User: What surface does this nanobody cover on its target, a DUF952 domain-containing protein?

Target: MALIFHLTYKDAWEAAKPTGEYAAPSLVEEGFIHCSKDIPQLLKVSARLYPGDANLLVLDVDLDKLNSPIKEEPSRSGEIYPHIYGMLNADAVVRERVLKVDADGQHFLEV

Starting nanobody: EVQLVESGGGLVQAGGSLRLSCVASGITLGGNLMAWYRQPPGNERDWVATINDVGTYYADSVKGRFTVSRDNAKNTLYLQMNSLEPEDTATYYCWDPFHEIWGQGTLVTVSS

The predicted pose of the binder on its target:
């Protein structure tokens, strides 16, 4: 099972999940949904863009179930990130995990 | 400035009905996903209903009693609440996940 990971707000996912599909704001604004290739990459994004935010979920996206195409594209730093070019079908999400915040404000996932 | 303003809350007896409104300004609702949430006193916010360009979706606790709709000419989202129960007592919020904006809320109190 090949996975990529999407960082989203809890409430945004909760509202979208019953519809069967999800669109991050970036899909309209940039043409794709931002994902991470692994958890270390996701945690760099969370620390950079959402420092200390306790309202986040990590969605495990199964590439075998995803209906929309993926492109692997460089960020401004040159690091390669997977991007979903279209809606994220909800049944491609195989796990939802709360992104926790420790006493120092750092994001982590419980095992 | 983007704003969502809820109204239509109040005190109603069990079995009664209310219609909530959420007026958007600074954005056009169109076919974008919009949602209603509620926060019962002393509890976390719970999802109630979602509307998008395909359909309407409801939490199990409100199916058959609540109807979400919108009027794009008035840039307004509605929640029709029928057969109200005391457990429906909450502050109701509309939510624009695309702009990540909540309204300020409107209180609904259902008396037995």
């Amino acid at each position: 099972m090949a996975l990529i990971f999407h960082l989203t707000y809890k409430d945004a996912w909760e509202a979208a999940k019953p519809t069967g599909e999800y669109a991050a704001p970036s899909l309209v604004e940039e043409g794709f949904i931002h994902c991470s290739k692994d958890i270390p990459q996701l945690l760099k994004v969370s620390a950079r863009l959402y420092p200390g935010d306790a309202n986040l979920l990590v969605l495990d996206v199964d590439l075998d179930k995803l209906n929309s195409p993926i492109k692997e594209e460089p960020s401004r730093s040159g690091e390669i990130y997977p991007h979903i070019y279209g809606m994220l079908n909800a049944d491609a999400v195989v796990r939802e995990r709360v992104l926790k915040v420790d006493a120092d404000g750092q994001h982590f996932l419980e095992v | 400035e983007v704003q969502l303003v809820e109204s239509g809350g109040g005190l109603v007896q069990a079995g009664g009905s209310l219609r909530l409104s959420c007026v958007a300004s600074g954005i056009t609702l169109g076919g974008n996903l919009m949602a209603w949430y509620r926060q019962p006193p002393g509890n976390e916010r719970d999802w109630v209903a979602t509307i998008n360009d395909v359909g309407t979706y409801y939490a199990d606790s409100v199916k058959g009693r609540f109807t979400v709709s919108r009027d794009n000419a008035k840039n307004t989202l509605y929640l029709q609440m029928n057969s109200l129960e005391p457990e429906d007592t909450a502050t109701y919020y509309c939510w624009d996940p695309f702009h990540e904006i909540w309204g300020q809320g409107t209180l609904v109190t259902v008396s037995s």

Reply: It covers an alanine-rich helical stretch running from target Asp11 to Thr19 and reaches toward Val28. The nanobody's framework and all three CDR loops take part. Residues are numbered sequentially along each chain, without an antibody numbering scheme. Every structure and binding effect described here is a computational prediction, not a measurement. Each variant is compared with the reference, the best design up to that point.

User: What does Leu33 to Ile in CDR1 do?

Reply: The edit is computed to be unfavorable. Leu33 rests against target Ala16, whereas the Ile variant has no reliably predicted binding arrangement. Both residues are hydrophobic and equal in size, so Ile's branching near the backbone may fit poorly. Leu stays.

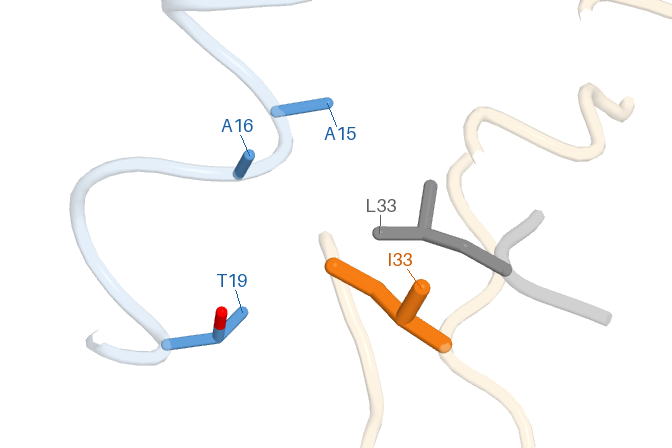
Leu33 to Ile near target Ala15, Ala16 and Thr19, with the old side chain gray, the new one orange and target residues blue. Here and below, any dashes link polar atoms that lie close in one sampled model; the description keeps to bonds found in a majority of the models.

User: And Phe98 to Leu in CDR3?

Reply: This is computed to be favorable, and the variant becomes the reference. Phe98 lies against target Val28, while Leu reaches both Val28 and Pro25. A smaller, more flexible side chain may settle better between these nonpolar residues.

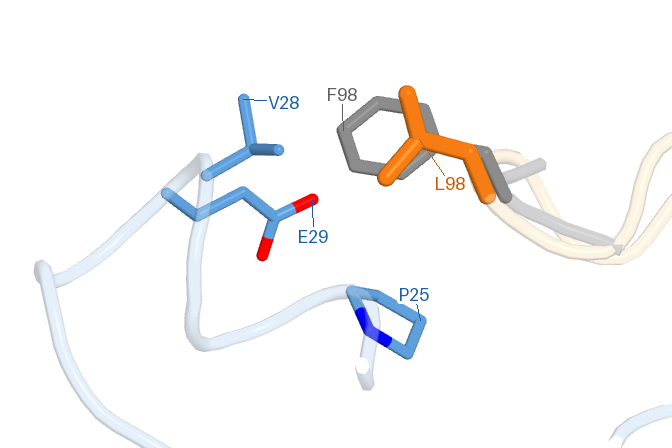
Phe98 to Leu near target Pro25, Val28 and Glu29.

User: What about its neighbor, His99 to Tyr?

Reply: Its effect is computed to be unfavorable, so His remains. Neither side chain touches the target consistently, but binder Pro97 loses contact with target Ala12. The cost may come indirectly, through the shape of CDR3.

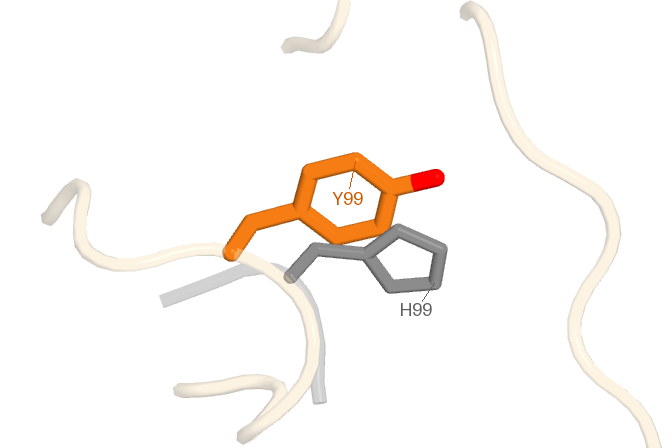
His99 to Tyr, with no target residue close enough to be drawn.

User: How does Val54 to Lys in CDR2 fare?

Reply: Lys is computed to be favorable and is carried forward. Val54 has no lasting contact with the target, but the long, positive Lys forms a salt bridge with target Glu21. Binder Asp53 also ends up near Glu21, and the new attraction apparently outweighs that repulsion.

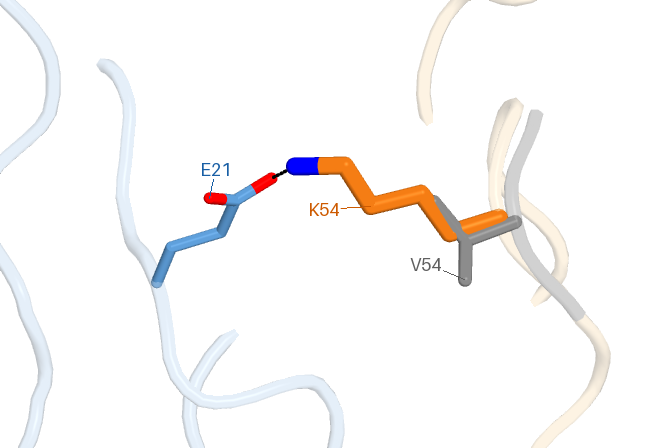
Val54 to Lys near target Glu21.

User: What comes of Glu100 to Tyr in CDR3?

Reply: It is computed to be roughly neutral, and the reference keeps Glu. Either side chain lies against target Tyr9 and Pro25, so the ring finds no new partner in this variant.

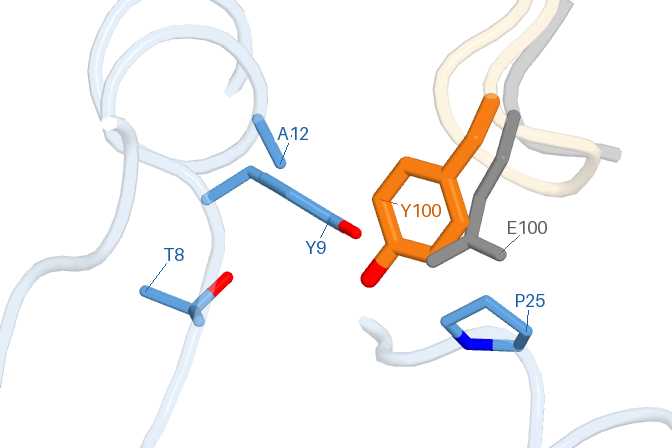
Glu100 to Tyr near target Thr8, Tyr9, Ala12 and Pro25.

User: And Leu33 to Glu?

Reply: That edit is computed to be strongly unfavorable and is dropped. Where Leu meets target Ala16, Glu leaves the complex without a dependable predicted structure. Burying a charge against an alanine methyl group is probably costly. Together with Ile, this suggests that both shape and hydrophobicity matter here.

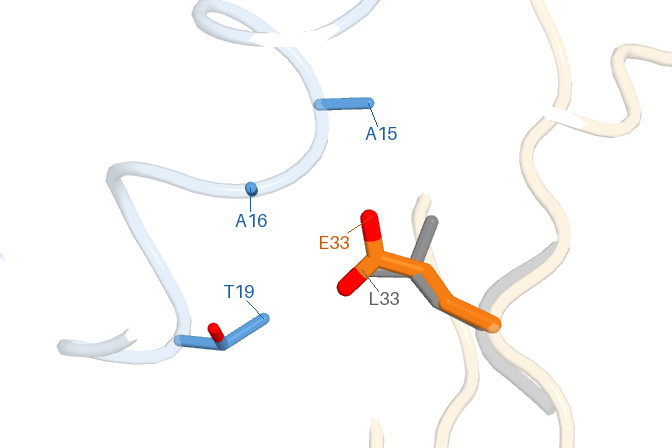
Leu33 to Glu, laid onto the earlier design's pose, near target Ala15, Ala16 and Thr19.

User: What happens with Leu98 to Phe, now that Lys54 is present?

Reply: The reversal is computed to be unfavorable, so Leu is retained. Both residues touch target Val28 in this comparison, and the contacts do not explain the difference. The result does agree with the earlier preference for Leu.

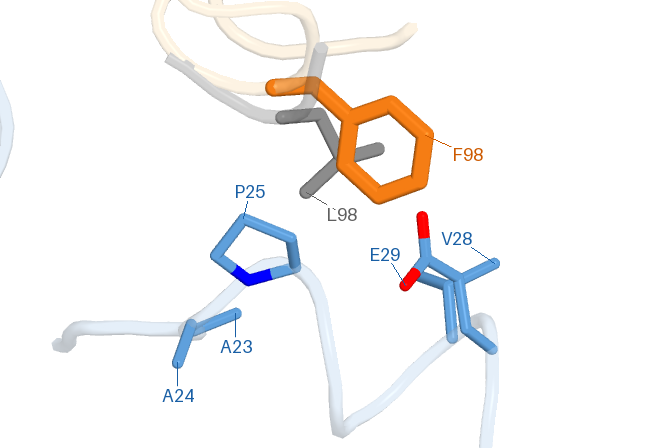
Leu98 to Phe near target Ala23, Ala24, Pro25, Val28 and Glu29.

User: How about Trp95 to Leu in CDR3?

Reply: The edit is computed to be favorable, giving a new reference. Trp95 by now only grazes target Asp11, Ala12 and Ala15, and Leu just brushes Asp11. The surroundings shift: binder Tyr37 trades packing on target Asp11 for Glu14, binder Pro97 moves from Ala12 to Ala15, and binder Leu98 from Val28 to Pro25. Removing the bulky ring may let these neighbors seat better.

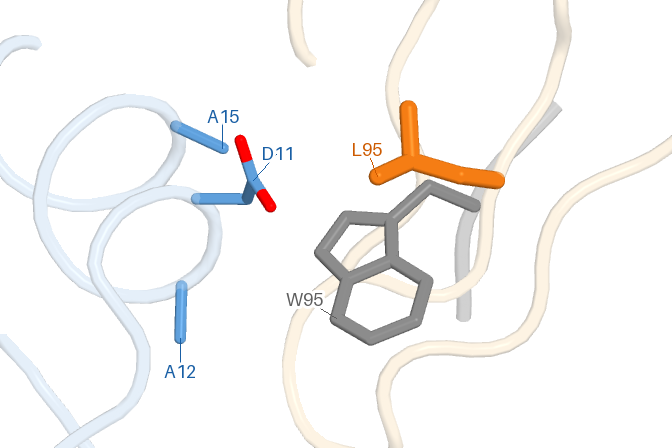
Trp95 to Leu near target Asp11, Ala12 and Ala15.

User: What does Glu100 to Tyr do on this reference?

Reply: Here it is computed to be favorable, and Tyr is kept. With Leu95 present, Glu100 touches target Tyr9 but sits near the negative Asp11. Tyr preserves the Tyr9 contact and replaces that repulsion with a hydrogen bond to Asp11, which plausibly explains why the same edit now helps. Binder Tyr37 and Leu95 also settle against Asp11 and binder Pro97 regains Ala12, while binder His99 leaves Pro25.

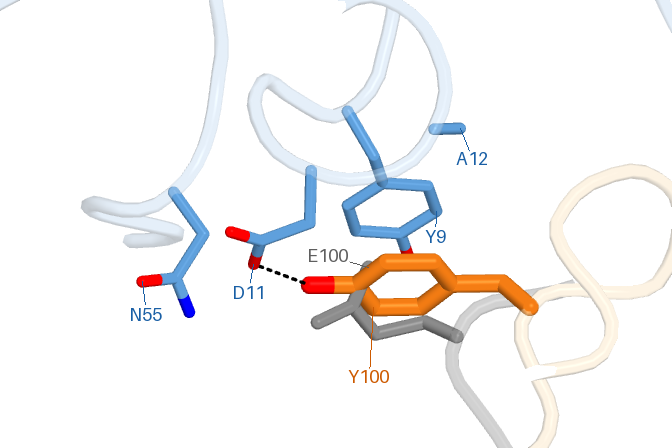
Glu100 to Tyr near target Tyr9, Asp11, Ala12 and Asn55.

User: And Leu98 to His?

Reply: The effect is computed to be about neutral, so Leu stays. Leu98 now lies across target Ala23, Ala24 and Pro25. His instead meets Pro25, Val28 and Glu29, hydrogen bonding to Glu29, while binder Pro97 loses Ala15. The gains and losses seem to cancel.

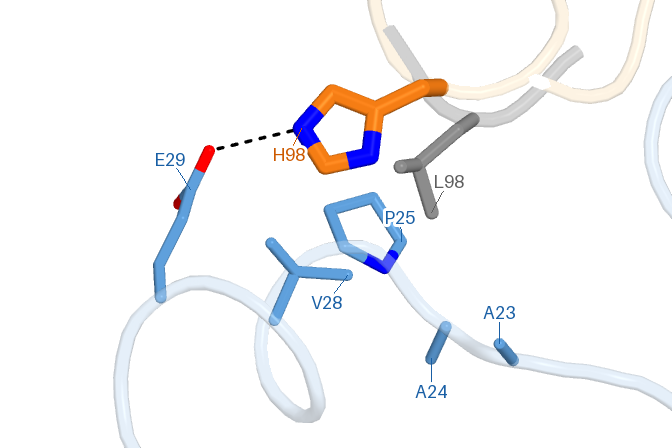
Leu98 to His near target Ala23, Ala24, Pro25, Val28 and Glu29.

User: What about Thr50 to Tyr in CDR2?

Reply: Tyr is computed to be highly unfavorable and is not kept. Thr50 hydrogen bonds to the backbone of target Ala15, and with Tyr no trustworthy complex is predicted. So close to the helix, there may be no room for a ring.

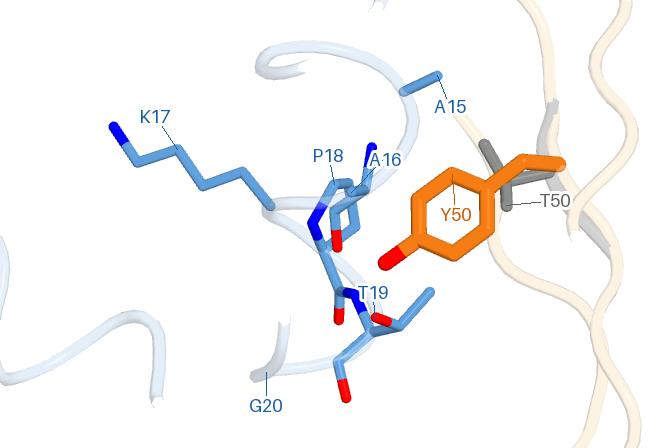
Thr50 to Tyr, laid onto the earlier design's pose, near target Ala15 through Gly20.

User: And Thr50 to Leu?

Reply: This too is computed to be strongly unfavorable, and Thr remains. The predicted placement again becomes uncertain, and a Leu side chain cannot hydrogen bond to target Ala15. Both replacements add bulk and remove Thr's short-reaching hydroxyl, so either change could be responsible.

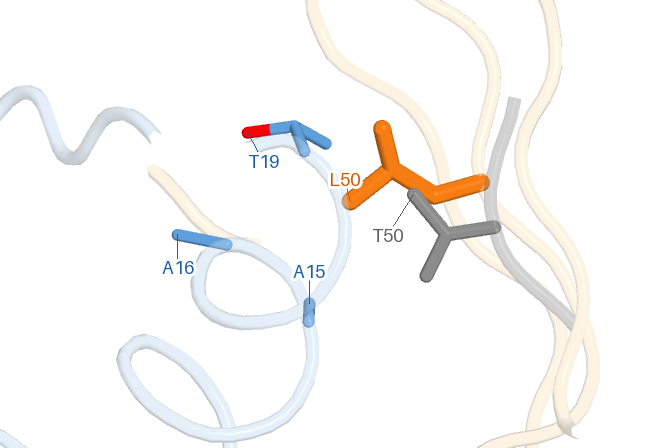
Thr50 to Leu near target Ala15, Ala16 and Thr19.

User: How does Tyr100 to Ala turn out?

Reply: The outcome is computed to be very unfavorable, so Tyr stays. Ala still touches target Tyr9 but lacks the hydrogen bond to Asp11. Binder Leu98 also loses target Ala24, although binder His99 gains Pro25. A methyl group apparently cannot replace the ring and its hydroxyl.

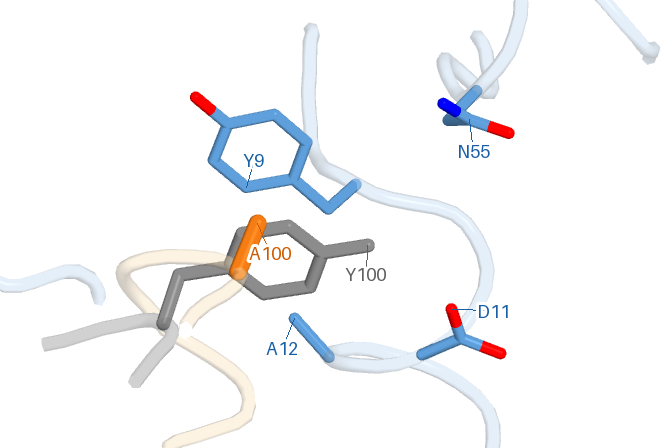
Tyr100 to Ala near target Tyr9, Asp11, Ala12 and Asn55.

User: And Tyr100 to Gly?

Reply: Gly is likewise computed to be strongly unfavorable and is discarded. The position loses its hold on both target Tyr9 and Asp11. Binder Tyr37 stops packing on Asp11 and binder Leu98 leaves Ala23 and Ala24, though binder Lys54 adds packing on Glu21. Tyr100 may therefore also help position its neighbors.

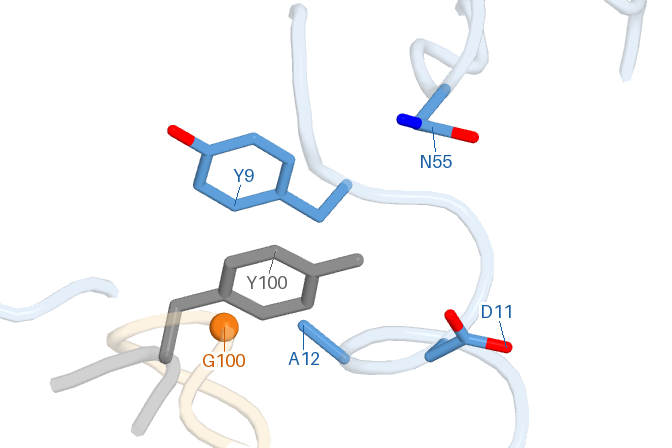
Tyr100 to Gly near target Tyr9, Asp11, Ala12 and Asn55.

User: What does Pro97 to Ala in CDR3 do?

Reply: It is computed to be essentially neutral, and Pro is retained. Pro97 touches target Ala12 and Ala15, while Ala keeps only Ala12. Binder Leu33 picks up Ala15, perhaps compensating, and binder Leu98 exchanges Pro25 for Val28. The proline ring seems dispensable.

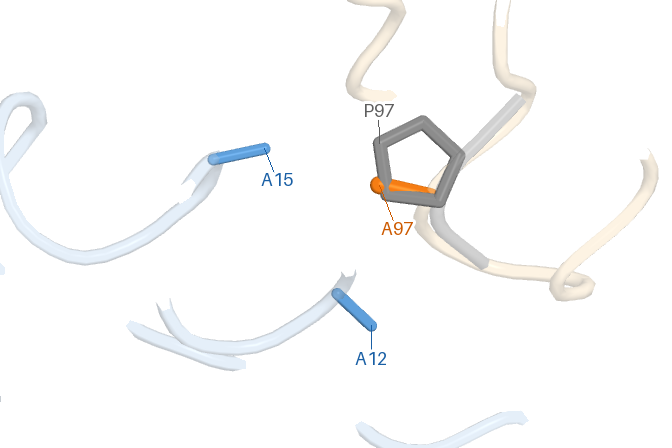
Pro97 to Ala near target Ala12 and Ala15.

User: And Leu98 to Gly?

Reply: This edit is computed to be unfavorable, leaving Leu in place. Leu covers target Ala23, Ala24 and Pro25, whereas Gly only skims them and Val28. Binder Pro97 also loses Ala15. New contacts from binder His99 to Val28 and binder Tyr100 to Ala12 apparently do not make up for the missing side chain.

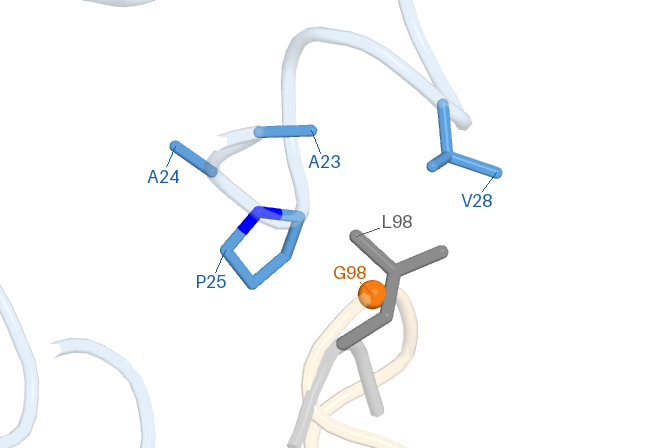
Leu98 to Gly near target Ala23, Ala24, Pro25 and Val28.

User: Which design is best overall?

Reply: It is the one combining Val54 to Lys, Trp95 to Leu, Phe98 to Leu and Glu100 to Tyr. Its binding is computed to be far more favorable than the starting nanobody's, and its interface is predicted with confidence.

Final nanobody: EVQLVESGGGLVQAGGSLRLSCVASGITLGGNLMAWYRQPPGNERDWVATINDKGTYYADSVKGRFTVSRDNAKNTLYLQMNSLEPEDTATYYCLDPLHYIWGQGTLVTVSS

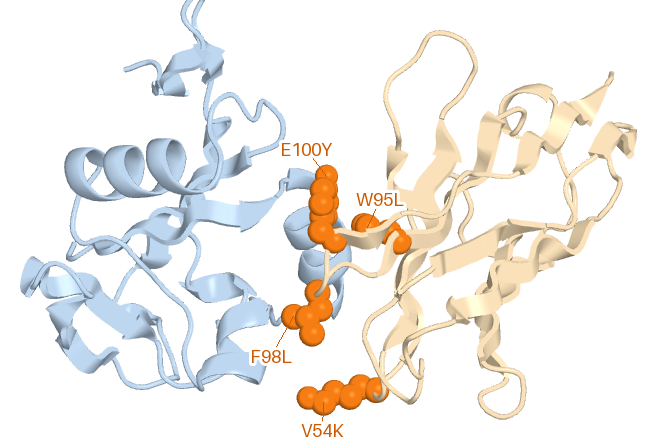
The whole final complex, with the target pale blue, the binder pale orange and side chains that differ from the start as orange spheres.

User: What does this target want from a binder?

Reply: The predictions favor a close fit along the helix, with binder Leu33 against target Ala16 and the small, polar Thr50 bonding to the Ala15 backbone. Around them, binder Tyr37 hydrogen bonds to target Glu14 and the Asp11 backbone, Trp47 covers Glu14, Ala15 and Pro18, Tyr57 meets Pro18 and Thr19, and Trp102 meets Asp11. No variant tests those aromatic residues.

At the target's acidic residues, the predictions favor complementary partners: binder Lys54 for Glu21 and, with the smaller Leu at 95, Tyr100 bonding to Asp11 while resting on Tyr9. Binder position 98 suits a medium side chain, Leu or His, near target Pro25, and position 97 accepts Pro or Ala.

They argue against Ile or Glu at binder position 33, bulky residues at 50, Phe or Gly at 98, and Tyr at 99. At 100, they disfavor tiny side chains, as well as a negative charge when it sits beside target Asp11.